Fitting a minibinder to the loops of a blue copper protein

The surface covered by this binder was made almost entirely of loops, with exposed phenylalanines and a histidine bordered by serines and an aspartate. It belonged to a blue (type 1) copper domain-containing protein from a Nitrospirota bacterium.

The target sequence: MKWLMVLILFPTLVFAGETCPQVGGQCREACAPDEAAEKGEFLDCTEKQQCCIPREASKILSIVVLIDQFAFSPDVIRIKAGTEVVWKNKDSSGHTVSAEDGSFNSGTITQGGEFKMKFTRPGTYTYTCDMHSFMSGRVVVE

The starting design, a helical minibinder of 64 residues: QAFADMNLEERRQYFRGAQAAIRKARGDRRLQLRHIRFVLREMIAAGDERFIRLLIRFVRENVL

Predicted complex (target, then binder):
Amino acid sequence: MKWLMVLILFPTLVFAGETCPQVGGQCREACAPDEAAEKGEFLDCTEKQQCCIPREASKILSIVVLIDQFAFSPDVIRIKAGTEVVWKNKDSSGHTVSAEDGSFNSGTITQGGEFKMKFTRPGTYTYTCDMHSFMSGRVVVE
Amino acid sequence: QAFADMNLEERRQYFRGAQAAIRKARGDRRLQLRHIRFVLREMIAAGDERFIRLLIRFVRENVL
């Protein structure tokens, strides 16, 4: 009876958790040198195990750039290699994310639409909108 | 979407974005003029004398 009442009172308890494979890991007693232990409780790991993920997977970041009022916000971002950038269009007008060096082009992103890209090579990537050339931004990949 | 195809609120948003871009290009005269030329061509193509006059005033007060 006490345990049932505790479960009812705490609906957001950590019991509803992830499995280690869901976060890209494997349960091990000791992580390999190229792995990091992921924090948290994982349903499929034993008490003696921890969820070990590749160090590169633990660095995966996602950053949002808004397209709003005919501008990219923020217009300059600095990211680590392996970061995913998500452009979200809030304008009623369509826009593009078009690299000046030709390395990428989103096509038209309509209102409420998105364009996602993972940047794996260090460098500076300047981009504009094909239809509104005063709109520009820059991704600095380190 | 070209400026000519925009409704009034979209044209206001476009012009605010253009003003911000022209201000940000302060110190890079070639870029600043390129933005002004592009925006002016779009407004002329639409025949929108209201925004043409607003752009000219903005350039006079903030660029020249």
């Amino acid at each position: 009876m006490k345990w049932l009442m505790v479960l009812i009172l705490f609906p957001t308890l950590v019991f509803a958790g992830e499995t280690c494979p869901q976060v890209g890991g494997q349960c091990r007693e000791a992580c390999a040198p190229d792995e990091a232990a992921e924090k948290g409780e994982f349903l499929d790991c034993t008490e003696k195990q921890q969820c070990c993920i590749p160090r590169e997977a633990s660095k995966i970041l996602s950053i949002v750039v808004l397209i709003d009022q005919f501008a990219f916000s923020p217009d300059v971002i600095r990211i680590k290699a392996g970061t995913e950038v998500v452009w979200k269009n809030k304008d009623s007008s369509g826009h593009t994310v078009s690299a000046e060096d030709g390395s990428f082009n989103s096509g038209t992103i309509t209102q409420g639409g998105e364009f996602k890209m993972k940047f794996t090579r260090p460098g500076t990537y300047t981009y504009t909108c094909d239809m509104h050339s005063f709109m520009s931004g820059r991704v600095v990949v380190e | 979407q070209a400026f000519a195809d925009m409704n009034l609120e979209e044209r206001r948003q476009y012009f605010r974005g253009a003003q911000a871009a022209i201000r940000k290009a302060r110190g890079d005269r070639r870029l600043q003029l390129r933005h002004i030329r592009f925006v002016l061509r779009e407004m002329i193509a639409a025949g929108d004398e209201r925004f043409i006059r607003l752009l000219i005033r903005f350039v006079r007060e903030n660029v020249l």

All structures here were computed, and each change in binding reflects a prediction model's assessment of the interface, not a measurement.

At the start, the binder's first helix laid Q13 and Y14 against the target's F70, with Y14 also reaching H132 and F134. Binder residues A18 and A21, together with H35, F38 and V39 from the second helix, surrounded F134. Polar links joined binder Q1 to target S93 and H132, binder E10 to target S92, and binder K24 to target D75. Each mutant was built on, and compared with, the best design so far, the incumbent. Every swap below is in the binder.

The first mutant, R16->S/A21->S, left predicted binding essentially unchanged. In the first helix, position 16 only grazed the target's Q69 with either side chain. S21 kept alanine's contact with target F134 and added a hydrogen bond to its backbone, while binder Q13 picked up Q69. The extra contacts brought no net gain, and the starting design remained the incumbent.

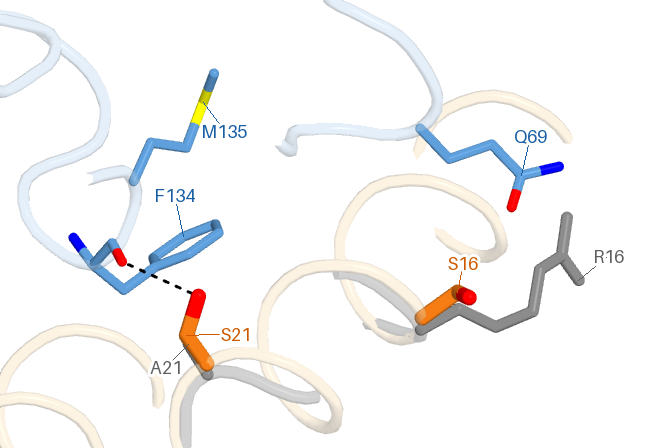
R16->S and A21->S near target Q69, F134 and M135, with old side chains in gray, new ones in orange and target residues in blue. In every panel, a dashed line is a polar contact in that particular model; a bond that most other predictions lack is treated as absent in the text.

Y14->H/K24->E was predicted to be severely damaging, and the model could not place the binder reliably. Y14 had spanned the target's F70, H132 and F134, and histidine offers a smaller, more polar ring. Glutamate at 24 replaced a salt bridge partner for target D75 with a like charge. Either swap could have been responsible.

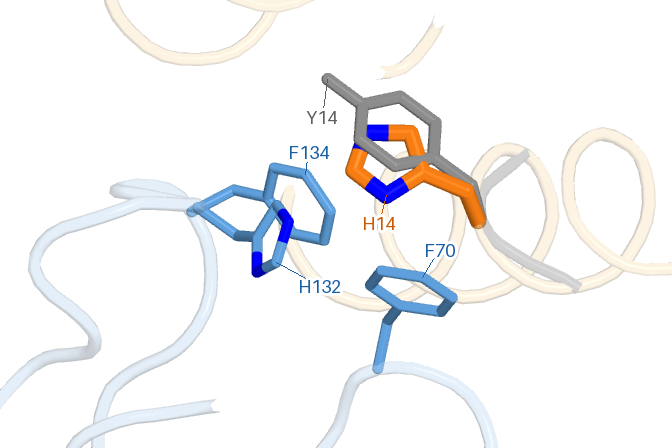
Y14->H, overlaid on the earlier pose, beside target F70, H132 and F134.

With Q1->E/Y14->F/G17->D, computed binding fell sharply and no dependable pose emerged. Q1 had hydrogen bonded to target S93, and G17 had sat just within reach of target Q69, F70 and F134. An aspartate there may have forced bulk and charge against the aromatic rings, but its effect could not be separated from the new charge at 1 or the lost hydroxyl at 14.

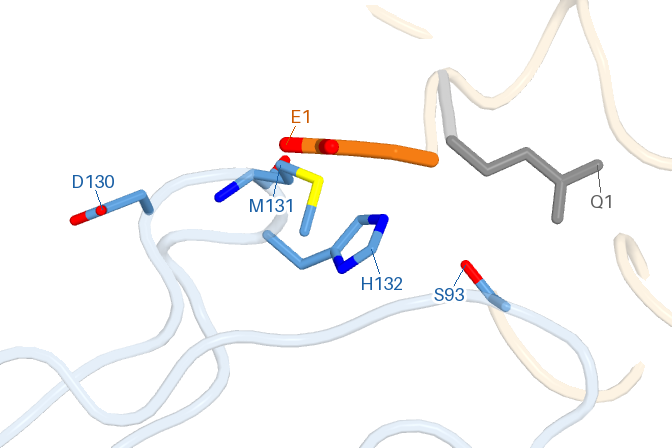
Q1->E, overlaid on the earlier pose, near target S93, D130, M131 and H132.

Q1->R/Y14->H was predicted to be strongly deleterious, leaving the binder's position uncertain. Arginine may have been a poor substitute for glutamine beside target S93. This was also another large loss involving H14, which suggested, without isolating it, that a polar ring suited the target's aromatic patch badly.

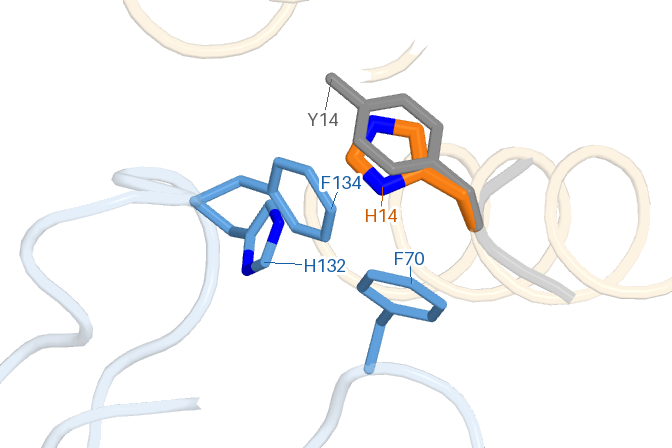
Y14->H, overlaid on the earlier pose, with target F70, H132 and F134.

The modelled interface deteriorated badly with E10->L/A18->Y, and no trustworthy arrangement was found. Leucine could not make the hydrogen bond from E10 to target S92. Tyrosine, meanwhile, put a large ring where a lone methyl group had met target F134, plausibly crowding it.

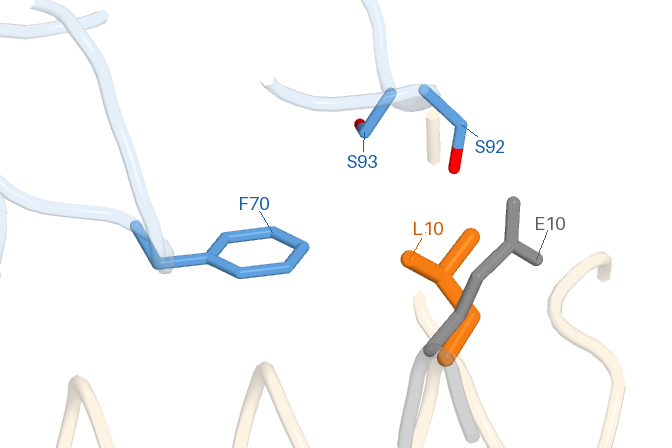
E10->L near target F70, S92 and S93.

For R16->L/A18->K, predicted binding was greatly reduced and the docking became unreliable. R16 had only brushed target Q69 and had already given way to serine in a neutral mutant. Suspicion therefore fell more on the long, charged lysine, which replaced an alanine lying against target F134.

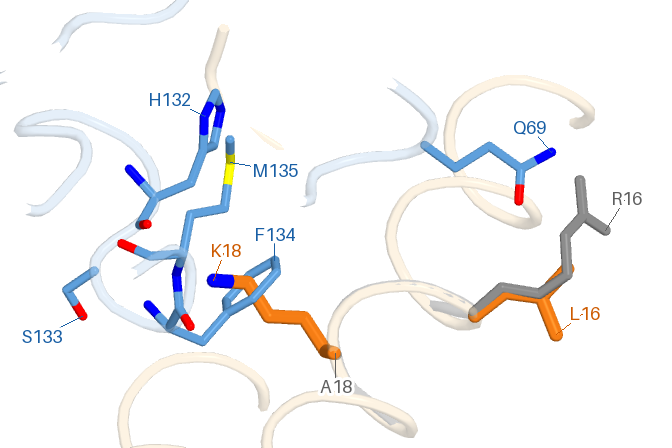
R16->L and A18->K, overlaid on the earlier pose, near target Q69, H132, S133 and F134.

A18->V/F38->L was predicted to be tolerated, and the incumbent stayed. V18 still touched target F134, so a small hydrophobic side chain apparently fitted there. In the second helix, L38 gave up phenylalanine's contacts with target H132 and F134 and merely skimmed S133, and binder V39 lost F134 too. The contacts did not explain why this cost so little.

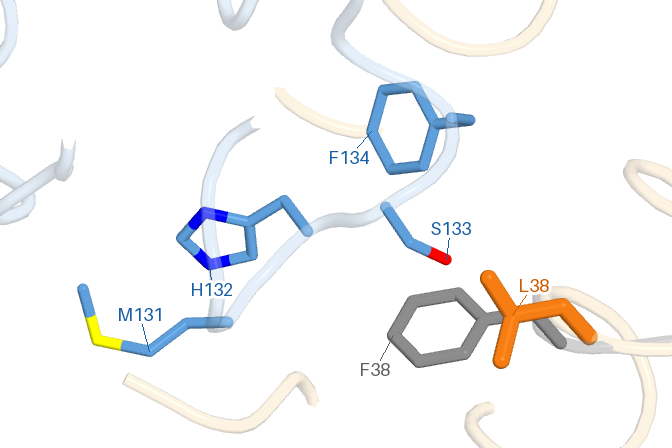
F38->L beside target M131, H132, S133 and F134.

Computed binding went far down with K24->R/H35->A/E42->L, which yielded no credible pose. Arginine kept the positive charge facing target D75, and E42 had made no lasting contact with the target. Alanine at 35 removed a ring that had rested on target F134, a plausible cause, though not one tested alone.

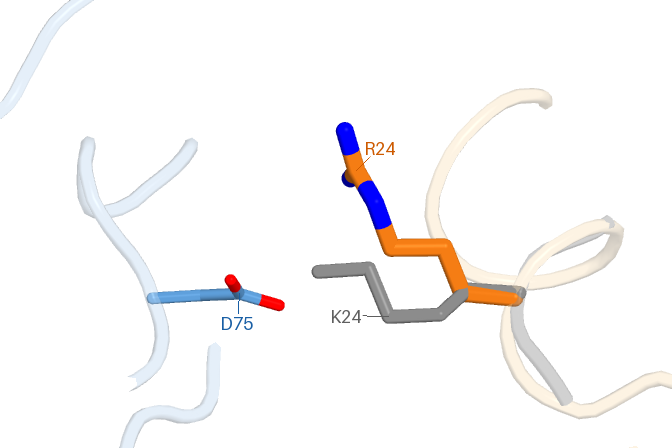
K24->R, overlaid on the earlier pose, with target D75.

Y14->F/A20->R was predicted to be advantageous and became the incumbent. F14 kept tyrosine's contacts with target F70, H132 and F134, so the hydroxyl seemed dispensable. Where A20 had made no steady contact, R20 reached from the first helix to hydrogen bond with the backbone of target Q69. The credit could not be divided, but the earlier loss involving F14 now looked more attributable to E1 or D17.

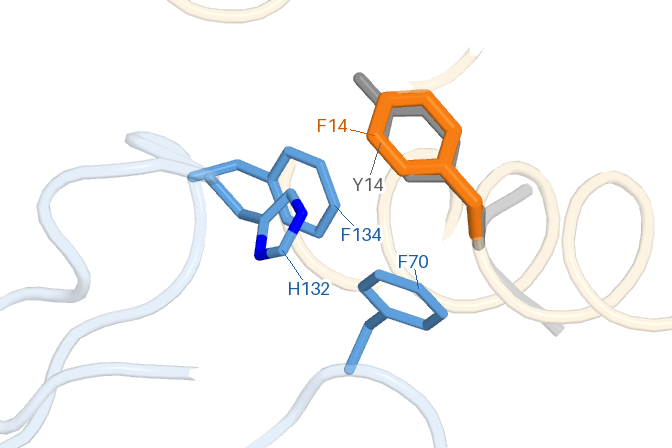
Y14->F among target F70, H132 and F134.

On this new background, E10->I/F14->L greatly reduced predicted binding and left the pose in doubt. Isoleucine, like leucine before it, could not hydrogen bond to target S92. At 14, a smaller aliphatic side chain replaced the ring that had bridged target F70, H132 and F134.

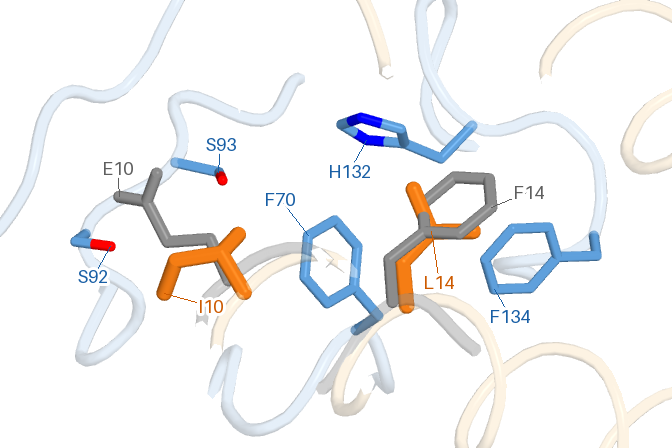
E10->I and F14->L near target F70, S92, S93, H132 and F134.

A18->V/H35->K was predicted to be highly deleterious, with no well-defined complex. Both original residues had touched target F134. Since V18 had appeared in a neutral mutant, albeit on another background, the likelier cause was trading histidine's flat ring for a flexible, charged lysine.

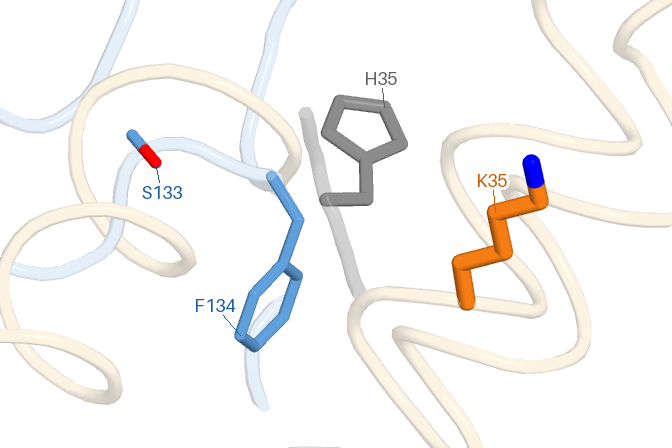
H35->K, overlaid on the earlier pose, beside target S133 and F134.

With F14->L/F38->Y, computed binding went down, although the binder still docked. Y38 retained target H132 and F134, added M131 and S133, and hydrogen bonded to the M131 backbone. However, L14 held only F70 and F134, losing H132, and binder Q1 lost its bond to target S93. Richer contacts at 38 apparently did not make up for those losses.

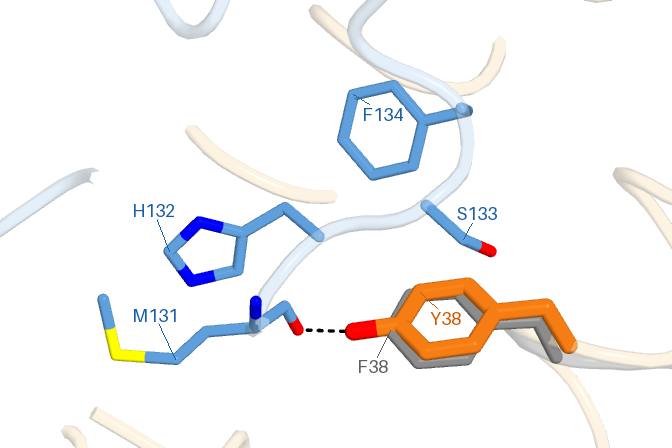
F38->Y against target M131, H132, S133 and F134.

The modelled interface deteriorated with Q13->L/F14->W. L13 lay against target F70 as glutamine had, but W14, like L14, kept F70 and F134 while missing H132. The binder also lost the hydrogen bonds from Q1 to S93 and from E10 to S92, along with V39's contact with F134. The larger ring may have nudged the binder out of register.

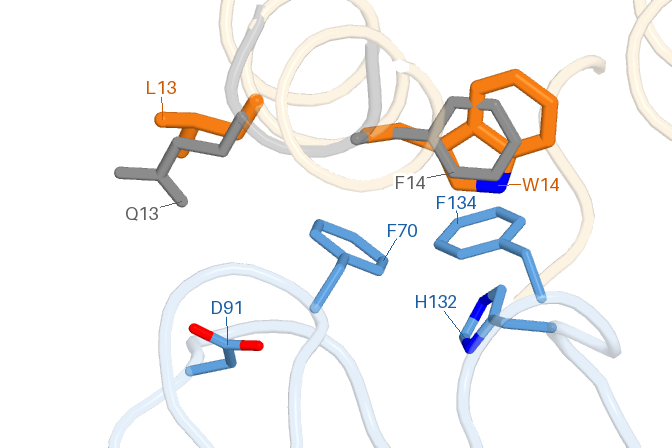
Q13->L and F14->W near target F70, D91, H132 and F134.

G17->L/F38->M was predicted to be very damaging, and the binder had no convincing placement. Methionine removed the ring touching target H132 and F134, but leucine had done so in a neutral mutant. That pointed toward position 17, where glycine's lack of a side chain probably let the helix approach target F70 and F134 closely.

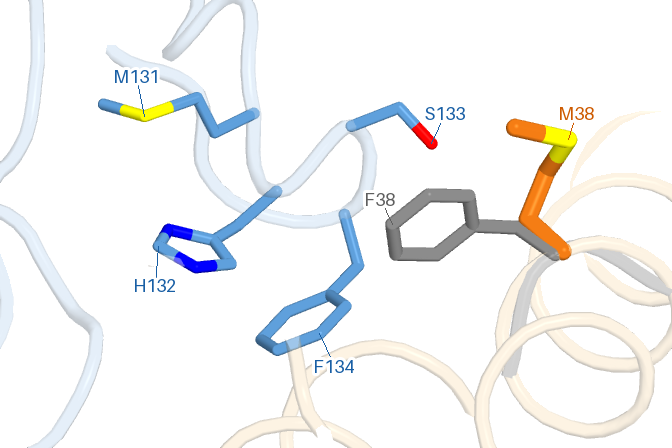
F38->M, overlaid on the earlier pose, with target M131, H132, S133 and F134.

Predicted binding was improved by M6->L/L55->F, which took over as the incumbent. In the loop before the first helix, L6 rested against target F70 as methionine had. Position 55, in the third helix, stayed off the target before and after. A snugger leucine or better packing within the binder might have helped, but the contacts did not reveal the reason.

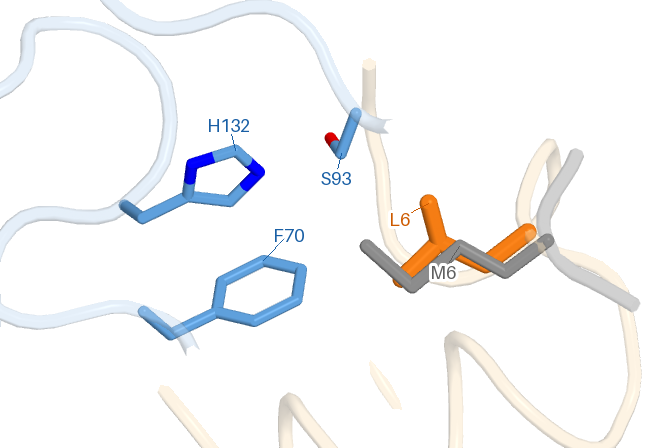
M6->L near target F70, S93 and H132.

E49->R/F51->H was predicted to be neutral and was not carried forward. Neither of these third-helix positions engaged the target steadily, with old or new side chains, which may be why a charge reversal and a more polar ring mattered so little.

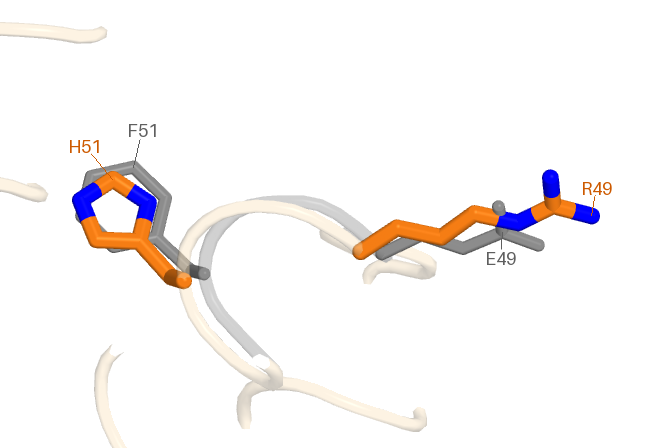
E49->R and F51->H, with no target residue close enough to be drawn.

E9->R/F15->L/A45->K was predicted to be beneficial and replaced the incumbent. Positions 9 and 15 in the first helix and 45 in the second had no persistent contact with the target before or after. The binder became more positive and its helices may have settled differently, but any such explanation was speculative.

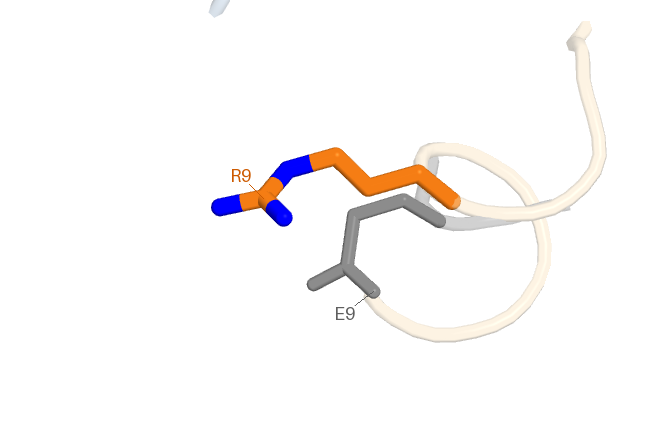
E9->R, with no target residue close enough to be drawn.

That last mutant was the best overall, with a confidently modelled interface and predicted binding far above that of the start. It carried M6->L/E9->R/Y14->F/F15->L/A20->R/A45->K/L55->F.

The final sequence: QAFADLNLRERRQFLRGAQRAIRKARGDRRLQLRHIRFVLREMIKAGDERFIRLFIRFVRENVL

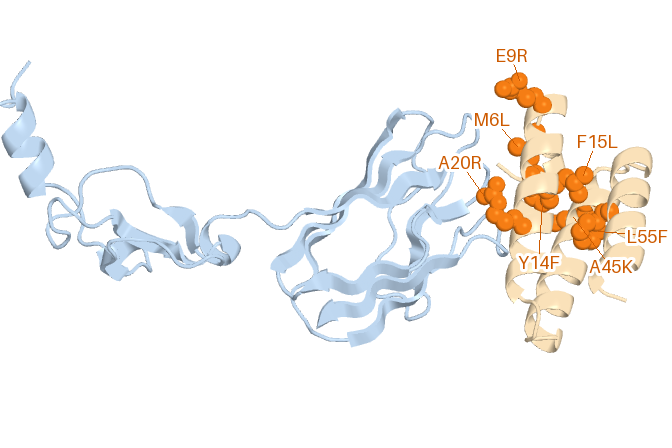
The final complex, with the target in pale blue, the binder in pale orange and side chains that differ from the start as orange spheres.

Taken together, the predictions favored a binder that covered the target's F70, H132 and F134 with closely fitted, mostly nonpolar side chains. Binder position 14 was central: phenylalanine or tyrosine reached across the whole patch, whereas every mutant with histidine, leucine or tryptophan there fared worse. L6 and Q13 covered target F70, while small residues at 18 and 21, along with H35, F38 and V39, enclosed target F134. Position 38 appeared to have some latitude, since leucine was tolerated alongside V18.

Around the rim, the predictions favored keeping binder Q1 for target S93, G94 and H132, E10 for S92, and K24 for D75. R20 arrived in an improved mutant, though its bond to target Q69 was not among the final contacts. Because swaps always came in groups, the warnings are inferences, but the changes to avoid appeared to be adding a side chain at G17, placing bulk or charge at A18, making E10 hydrophobic, and removing the ring of H35.